# Binder substitutions against a GNAT family N-acetyltransferase

Q: What stands out on this target, and what does the starting binder do there?

A: A lone tryptophan is the most distinctive residue of the site, a broad aromatic surface beside strands and proline-containing loops. The target is a GNAT family N-acetyltransferase from Glutamicibacter, and the sequence shown may be one domain of it. Enzymes of this family transfer an acetyl group from acetyl-CoA to their substrates.

Target sequence: MNGTGNELAIERIDVQHEAAVQQLFQSNREYCVRVTGAPATADAAFKALSELPPGVDAQNKIDLGLWEGSELAVFADLILGWPHADTAHIGLLMVSTSAKSRGYGRRMHEEVLNLVAKHPQITRLRISIVQSNADLAEGFWQRMGYRNTGESFAYTAGTVQSTAHIWMRPVGRSTGAQGERSL

Starting binder, a 63-residue miniprotein: MKRLSTEEQLELFEEFAKENGLDENKEAKWVESENGRYFFPELKDEELLKKFREYYKDYEKRR

This is the structural model for those sequences.
Amino acid sequence: MNGTGNELAIERIDVQHEAAVQQLFQSNREYCVRVTGAPATADAAFKALSELPPGVDAQNKIDLGLWEGSELAVFADLILGWPHADTAHIGLLMVSTSAKSRGYGRRMHEEVLNLVAKHPQITRLRISIVQSNADLAEGFWQRMGYRNTGESFAYTAGTVQSTAHIWMRPVGRSTGAQGERSL
Amino acid sequence: MKRLSTEEQLELFEEFAKENGLDENKEAKWVESENGRYFFPELKDEELLKKFREYYKDYEKRR
Repeated sequence: MNGTGNELAIERIDVQHEAAVQQLFQSNREYCVRVTGAPATADAAFKALSELPPGVDAQNKIDLGLWEGSELAVFADLILGWPHADTAHIGLLMVSTSAKSRGYGRRMHEEVLNLVAKHPQITRLRISIVQSNADLAEGFWQRMGYRNTGESFAYTAGTVQSTAHIWMRPVGRSTGAQGERSL
Repeated sequence: MKRLSTEEQLELFEEFAKENGLDENKEAKWVESENGRYFFPELKDEELLKKFREYYKDYEKRR
């Protein structure tokens, strides 16, 4: 069971995994152009693995990798308790271009939900969608249960000047609680 | 994980800059992010940038 190439595993990662995350960013050229105006810079992965907002306890940044064998298929960045104590923020959920349409984004999001559920003070998940990437991003997040809150802020990265829109969902699943059939 | 805080990251860059004869005021900038700013190295020399990333990783391992 040494898991070479046929097994999926989700594990915590850090700056020691920079090379794999950098390859993932480089494979996602369209995303990088939409949100920064250019393909991934040489330090894109390093920034993603090291950045956290000022004053956030470093242990509340959690980076996850979904590995298909030795290949990193999904990267997710999670910050617990930010910007509010009851909130978990997903800073990025990026699926390798070669792994798209295999349900891996949903699989990683399920892992994020499982992790966040272990923290009872967290009642909602938060993401931002940069307007210049909205037409590619909104469908996935809508399917994951997020809704636009109407909050936004100015966004600047590289040559891109845009707006980041805040979407949220509750941690628990919504239940329509009626049976599947009429009686 | 022995992840560095933002304050520790800034201190580490200042040490790196001193050791490499860099003017930190020219080699770093504020980066605007959601709800805040970060002091971020802007190293144009790609070999120095690679050197800083390795410096950071080595420091983080030793903690």

That tryptophan is the target's W82. Nearby are the target's acidic E18, D43, E51 and D63, its basic K47 and K61, and its greasy F46, L52 and I79. In the starting design, binder R3 forms a salt bridge with D63, while R53 and K57 on binder helix 2 do the same with E18. Binder Y56 lies against V15, F46 and S50.

Nothing here was measured: the structures, and every effect on binding, come from a structure prediction model's own scoring of the interface. Each candidate carries a few substitutions and is compared with the template, the best design so far.

## L4M/E34L/F40A

Q: Three binder loop residues change. L4 lightly touches the target's L52 and A58, E34 grazes W82, H89, R126 and S128, and F40 rests on K47. What happens with L4M/E34L/F40A?

A: Predicted binding is far weaker, and the template stays. The model finds no trustworthy pose, so there are no new contacts to read. F40A removes a large aromatic surface, which may contribute, but the three substitutions can't be separated.

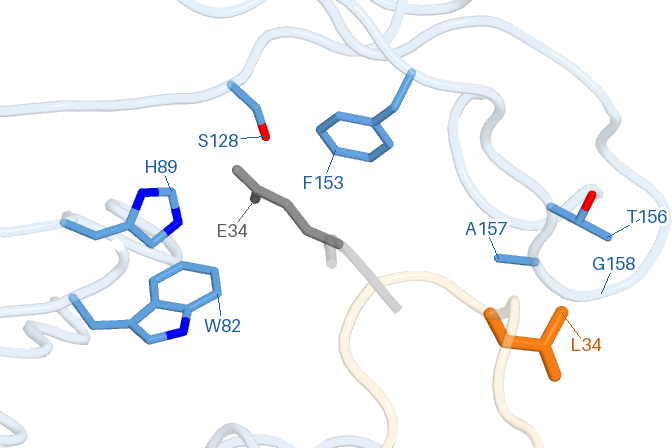
Close-up of E34L, old side chain gray, new one orange and target residues blue, including W82 and H89, with the variant laid onto the earlier pose. Here and below, any dashes link polar atoms that lie close in one sampled model; some don't hold up in repeat predictions, and the text doesn't count them.

## L4G/Q9M/N35S

Q: L4 again lightly touches L52 and A58. On helix 1, the Q9 side chain hydrogen-bonds to the backbone of the target's S50. Loop residue N35 grazes W82. How does L4G/Q9M/N35S fare?

A: Predicted affinity falls by a large margin, so the template is unchanged. G4 has no steady contact, M9 moves onto F46, and S35 still only grazes W82. R3, though not substituted, loses its salt bridge with D63 and its contacts with L49 and K61. Losing that charge pairing probably hurts, whichever substitution causes it.

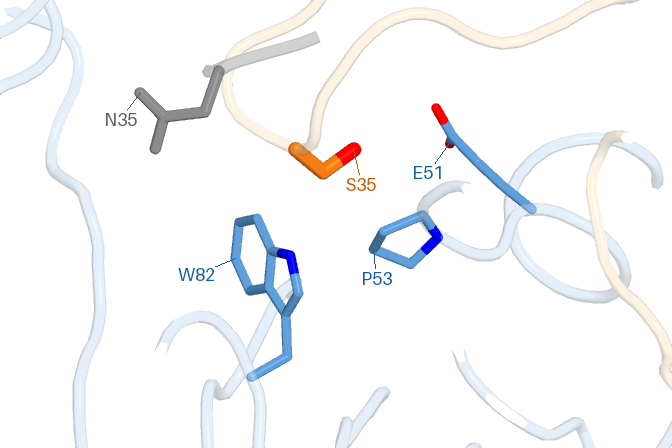
Close-up of N35S with the target's E51, P53 and W82, the old binder laid onto the new pose.

## S5F/E7N/Y38F

Q: S5 in the loop before helix 1 lightly touches A58, E7 on helix 1 touches G55, and loop residue Y38 touches L52 and P54. What does S5F/E7N/Y38F do?

A: This candidate is expected to be a much weaker binder, and the template holds. No reliable pose emerges, so the contacts don't explain the drop. Y38F takes away only a hydroxyl, while S5F adds considerable bulk, yet nothing here shows which matters.

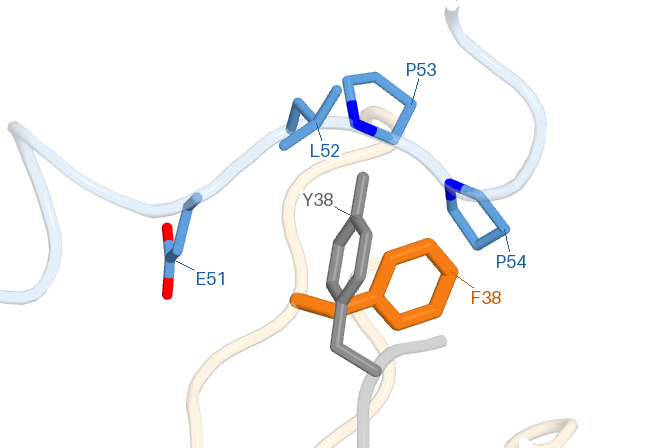
Close-up of Y38F with the target's E51, L52, P53 and P54, the variant laid onto the earlier pose.

## Y38S/Y56Q/K57L

Q: Y38 lightly touches L52 and P54. On helix 2, Y56 lies against V15, F46 and S50, while K57 contacts V15 and pairs with E18. What follows from Y38S/Y56Q/K57L?

A: The candidate is predicted to diminish binding severely and is set aside. Its pose is too uncertain to interpret. The set removes two aromatic rings and a positive charge facing E18, a plausible combined reason for the loss.

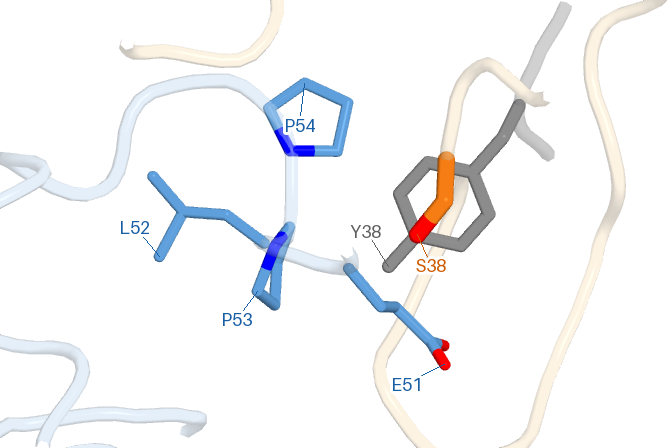
Close-up of Y38S with the target's E51, L52, P53 and P54.

## R37Y/L43I/L49S

Q: Loop residue R37 grazes P54, L43 has no steady target contact, and L49 on helix 2 lies against D43. What does R37Y/L43I/L49S change?

A: Predicted binding is stronger, and this candidate becomes the template. Y37 now rests on P53, W82 and H89, I43 still touches nothing steadily, and S49 only brushes D43, which R53 now contacts. T6 loses its hydrogen bond to the backbone of L52. An aromatic ring suits the surface around W82, so Y37 is a likely contributor, though not an isolated one.

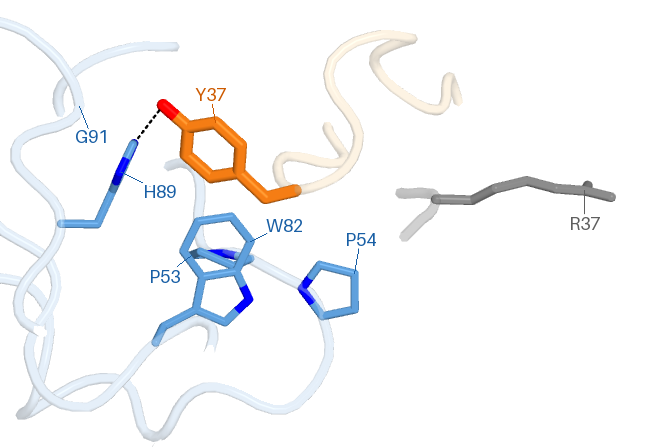
Close-up of R37Y with the target's P53, P54, W82, H89 and G91, the old binder laid onto the new pose.

## F39I/E46M/R53E

Q: Loop residue F39 lightly touches E51, and E46 on helix 2 grazes A42. R53 pairs with E18 and lies against D43 and F46. What becomes of F39I/E46M/R53E?

A: Predicted affinity falls sharply, leaving the template in place. The model offers no dependable pose. R53E reverses a charge that faces acidic E18 and D43, so repulsion is a reasonable suspect, with the other two substitutions untested alone.

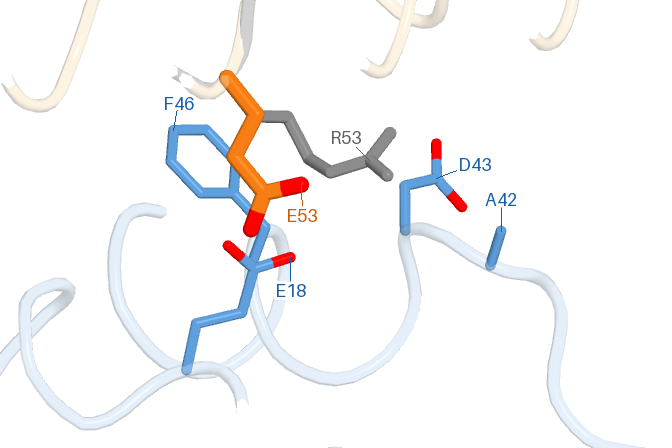
Close-up of R53E with the target's E18, A42, D43 and F46, the variant laid onto the earlier pose.

## Y38L/R53M/K57F

Q: In the template, Y38 lies against E51. R53 pairs with E18 and covers D43 and F46. K57 also pairs with E18, contacts V15 and Q16, and hydrogen-bonds to Q16 through its own backbone. Can Y38L/R53M/K57F do as well?

A: No; it is expected to be a far weaker binder, and the template remains. M53 still reaches E18 and F46, and F57 covers V15, E18 and F46, so contact persists. Both salt bridges with E18 are gone, however, and uncharged side chains can't replace them. L38 only grazes L52 and P54.

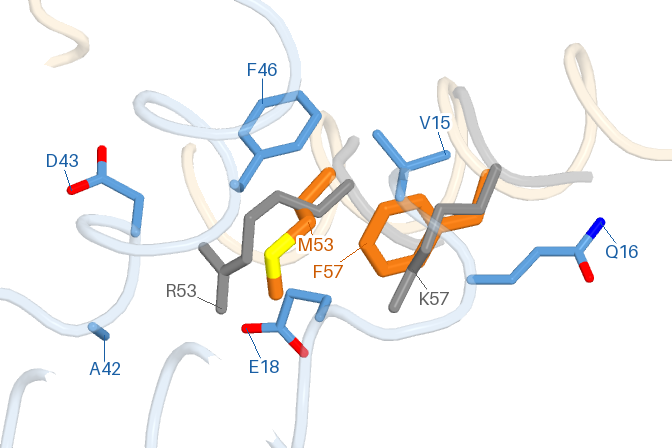
Close-up of K57F and R53M with the target's V15, Q16, E18, A42, D43 and F46.

## Y38L/K57I/E60K

Q: Y38 lies against E51, K57 pairs with E18 and contacts V15 and Q16, and E60 on helix 2 sits near D14, a like charge. What is the effect of Y38L/K57I/E60K?

A: Predicted binding is much weaker, and the candidate is dropped. L38 grazes E51, while I57 and K60 find no steady partner. Losing the positive charge opposite E18 may weigh heavily. Removing the like charge near D14 doesn't rescue the set.

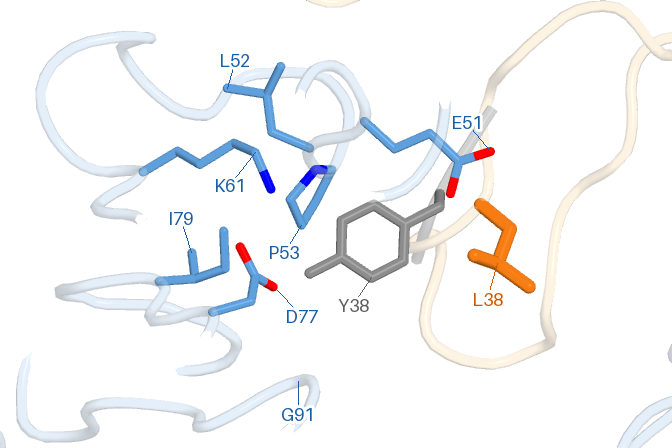
Close-up of Y38L with target residues including E51, L52, P53, K61, D77 and I79.

## E34T/N35Y/G36W

Q: Three neighboring loop residues change. E34 lies against the target's Y155, N35 grazes Y155, and G36 lightly touches P54 and W82. Where does E34T/N35Y/G36W lead?

A: Predicted affinity is essentially unchanged, so the template isn't replaced. T34 shifts to A157, Y35 only grazes Y31 and W82, and W36 spreads over L52, P53, I79, W82 and H89. T6 regains its bond to the backbone of L52. The contacts don't explain why so much added aromatic surface brings no predicted gain.

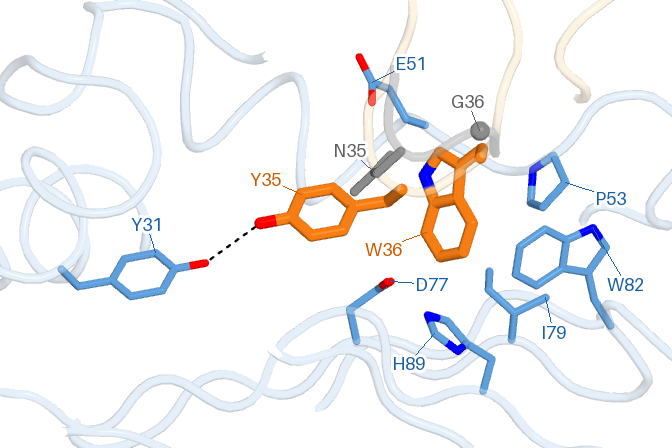
Close-up of G36W and N35Y with target residues including E51, P53, I79, W82 and H89.

## T6A/N35F/E60Y

Q: T6 on helix 1 lightly touches L52, N35 grazes Y155, and E60 sits near like-charged D14. How does T6A/N35F/E60Y compare?

A: This candidate is predicted to boost binding, and it is the new template. A6 rests on P54, and F35 covers L52, P53, I79 and W82. Y60 hydrogen-bonds to D14 and lies against D14, V15 and Q16. Greasy surface at 35 and relief from like charge at 60 both make sense, but their shares are unknown.

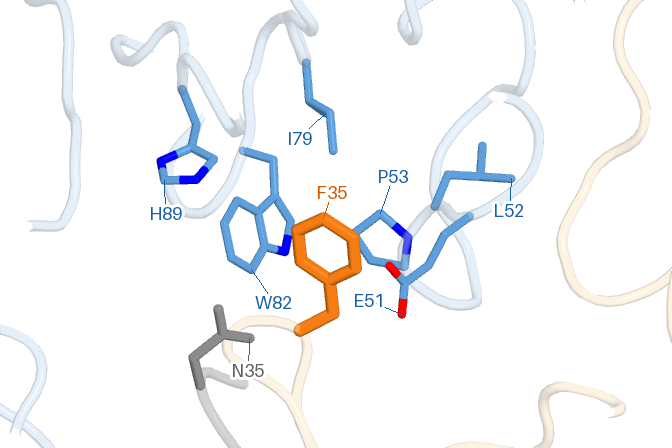
Close-up of N35F with target residues including L52, P53, I79 and W82, the old binder laid onto the new pose.

## Q9M/Y38F/E42Q

Q: The Q9 side chain bonds to the backbone of S50, Y38 lightly touches L52 and P54, and loop residue E42 pairs with K47. What does Q9M/Y38F/E42Q do?

A: Predicted binding is weaker, and the template stands. M9 turns to F46, F38 gains contact with E51, L52 and P53, and Q42 touches nothing steadily. The lost polar bond and salt bridge probably outweigh the extra greasy contact.

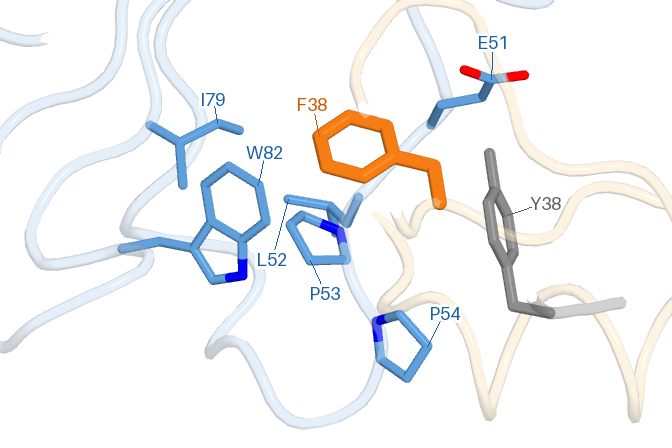
Close-up of Y38F with target residues including E51, L52, P53 and P54, the old binder laid onto the new pose.

## F35Y/F40I/K61P

Q: F35 covers L52, P53, I79 and W82, F40 rests on F46, and K61 near the end of helix 2 grazes Q16. What comes of F35Y/F40I/K61P?

A: The candidate is expected to be a weaker binder and isn't kept. Y35 leaves its greasy neighbors to lie against E51 and hydrogen-bond to D77. I40 only brushes F46, and P61 has no steady contact. The extra hydroxyl on Y35 may favor the polar spot at the expense of the greasy one.

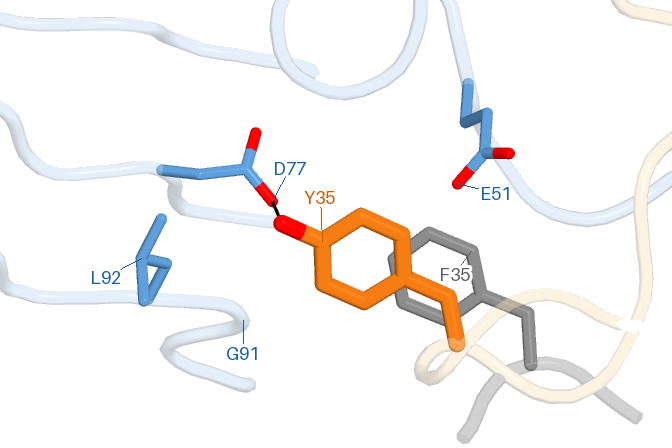
Close-up of F35Y with the target's E51, D77, G91 and L92, the old binder laid onto the new pose.

## Y38K/F39P/R62K

Q: Y38 lightly touches L52 and P54, while F39 in the loop and R62 on helix 2 have no steady contact. Does Y38K/F39P/R62K shift anything?

A: Predicted affinity barely moves, so the template is retained. K38 forms a salt bridge with E51, but P39 and K62 remain without steady contacts. E7 loses its bond to the backbone of G55, which may offset the new charge pairing.

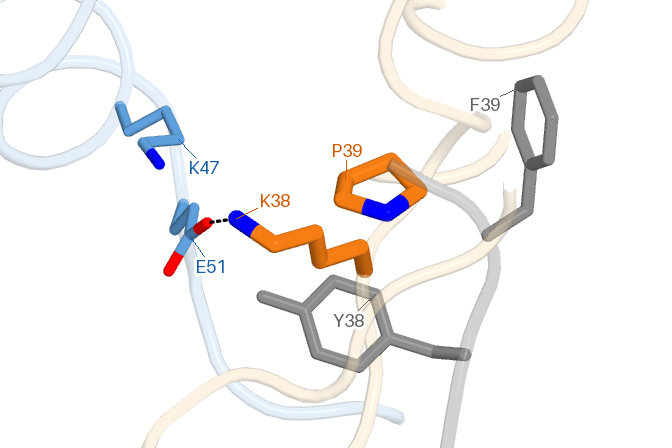
Close-up of Y38K and F39P with the target's K47 and E51, the old binder laid onto the new pose.

## E15K/S33N/F39P

Q: E15 on helix 1 and F39 in the loop have no steady target contact, and loop residue S33 grazes E51. What does E15K/S33N/F39P bring?

A: Predicted binding is stronger, and the candidate takes over as the template. N33 hydrogen-bonds to E51, P39 lies against E51, and K15 still touches nothing steadily. Unsubstituted Y38 now contacts K47 and hydrogen-bonds to S50. These added polar contacts are a plausible source of the gain, though no single substitution can claim it.

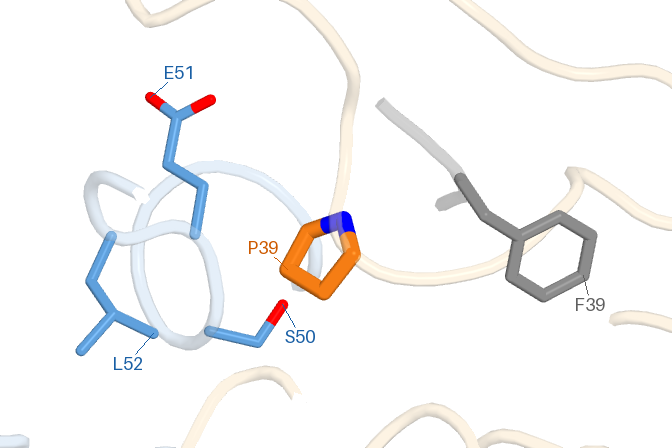
Close-up of F39P with the target's S50, E51 and L52, the old binder laid onto the new pose.

## Y38K/P41A/E42D

Q: Y38 lies against K47 and E51 and bonds to S50. Loop residue P41 has no steady contact, and E42 pairs with K47 despite sitting near like-charged D43. What happens with Y38K/P41A/E42D?

A: Predicted affinity falls, and the template is kept. K38 now sits near K47, a like charge, and the bond to S50 is gone. D42 keeps the salt bridge with K47, while A41 adds no contact. Repulsion at 38 is a likely part of the loss, alongside E34's lost bond to H89.

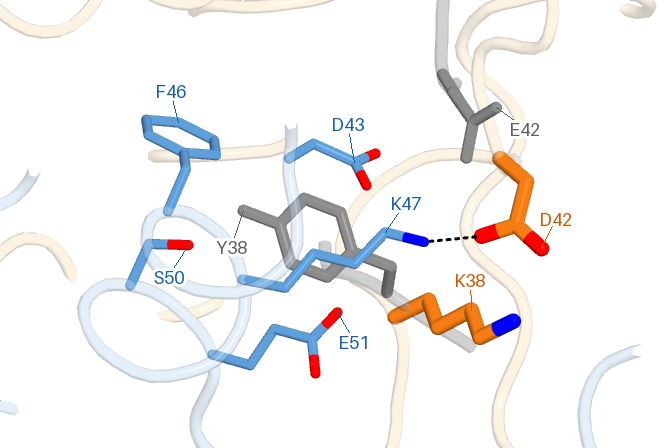
Close-up of Y38K and E42D with the target's D43, F46, K47, S50 and E51.

## E34G/Y38K/F52Y

Q: E34 hydrogen-bonds to H89, Y38 contacts K47 and E51 and bonds to S50, and F52 on helix 2 has no steady contact. How does E34G/Y38K/F52Y turn out?

A: It is predicted to diminish binding, and the template is untouched. G34 and K38 have no steady partners. Y52 gains F46, and Y37 reaches L52 and P53, but these don't make up the predicted deficit. The lost polar contacts at 34 and 38 are the likely cost.

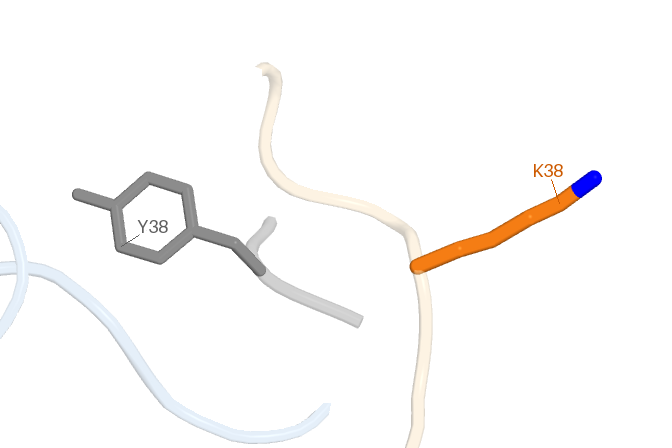
Close-up of Y38K, the old binder laid onto the new pose, with no target residue close enough to be drawn.

## What this target wants from a binder

Q: Which design finishes as the best?

A: It is the template set by E15K/S33N/F39P, which also carries T6A/N35F/E60Y and R37Y/L43I/L49S. Its predicted binding is far stronger than the starting design's, with a confidently modelled interface.

Final binder: MKRLSAEEQLELFEKFAKENGLDENKEAKWVENEFGYYPFPEIKDEELSKKFREYYKDYYKRR

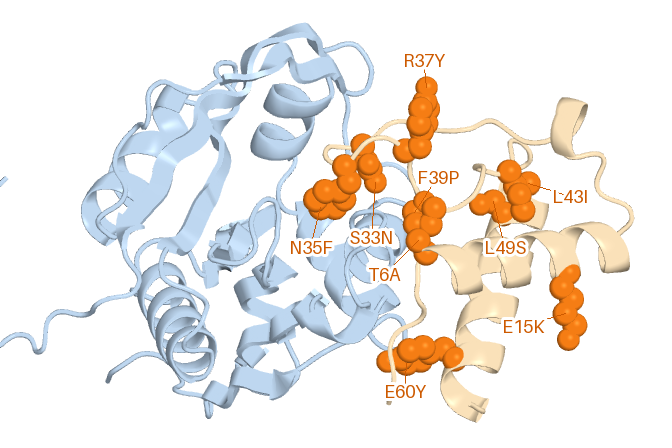
The whole final complex, target pale blue and binder pale orange, with side chains that differ from the start as orange spheres.

Q: What do the predictions favor?

A: They favor positive charge on helix 2 facing the target's E18. Every candidate that replaces R53 or K57 is predicted to be far weaker, though always with other substitutions aboard. R3, never substituted, pairs with D63 and is worth keeping. Y56 covers V15 and F46, and its one replacement, Q, falls in a poor set.

Around L52, P53, I79 and W82, the predictions favor a greasy aromatic at position 35. F arrives in a stronger candidate, and changing it to Y accompanies a predicted loss. Y37 also arrives with a gain. More aromatic surface isn't automatically better, as G36W shows.

Polar partners matter at the edges. Q9 reaches the backbone of S50, and both sets with Q9M are predicted to be weaker. Y60 suits D14 better than a like-charged E appears to, while N33 and P39 meet E51 in the final design. Y38 is best left alone: F, S and L appear only in weaker candidates, and K is neutral at best.

The things to avoid are acidic or uncharged replacements facing E18, positive charge near K47, and the loss of polar contacts for a little extra grease. Since substitutions always come in groups, each lesson is a lead to test singly.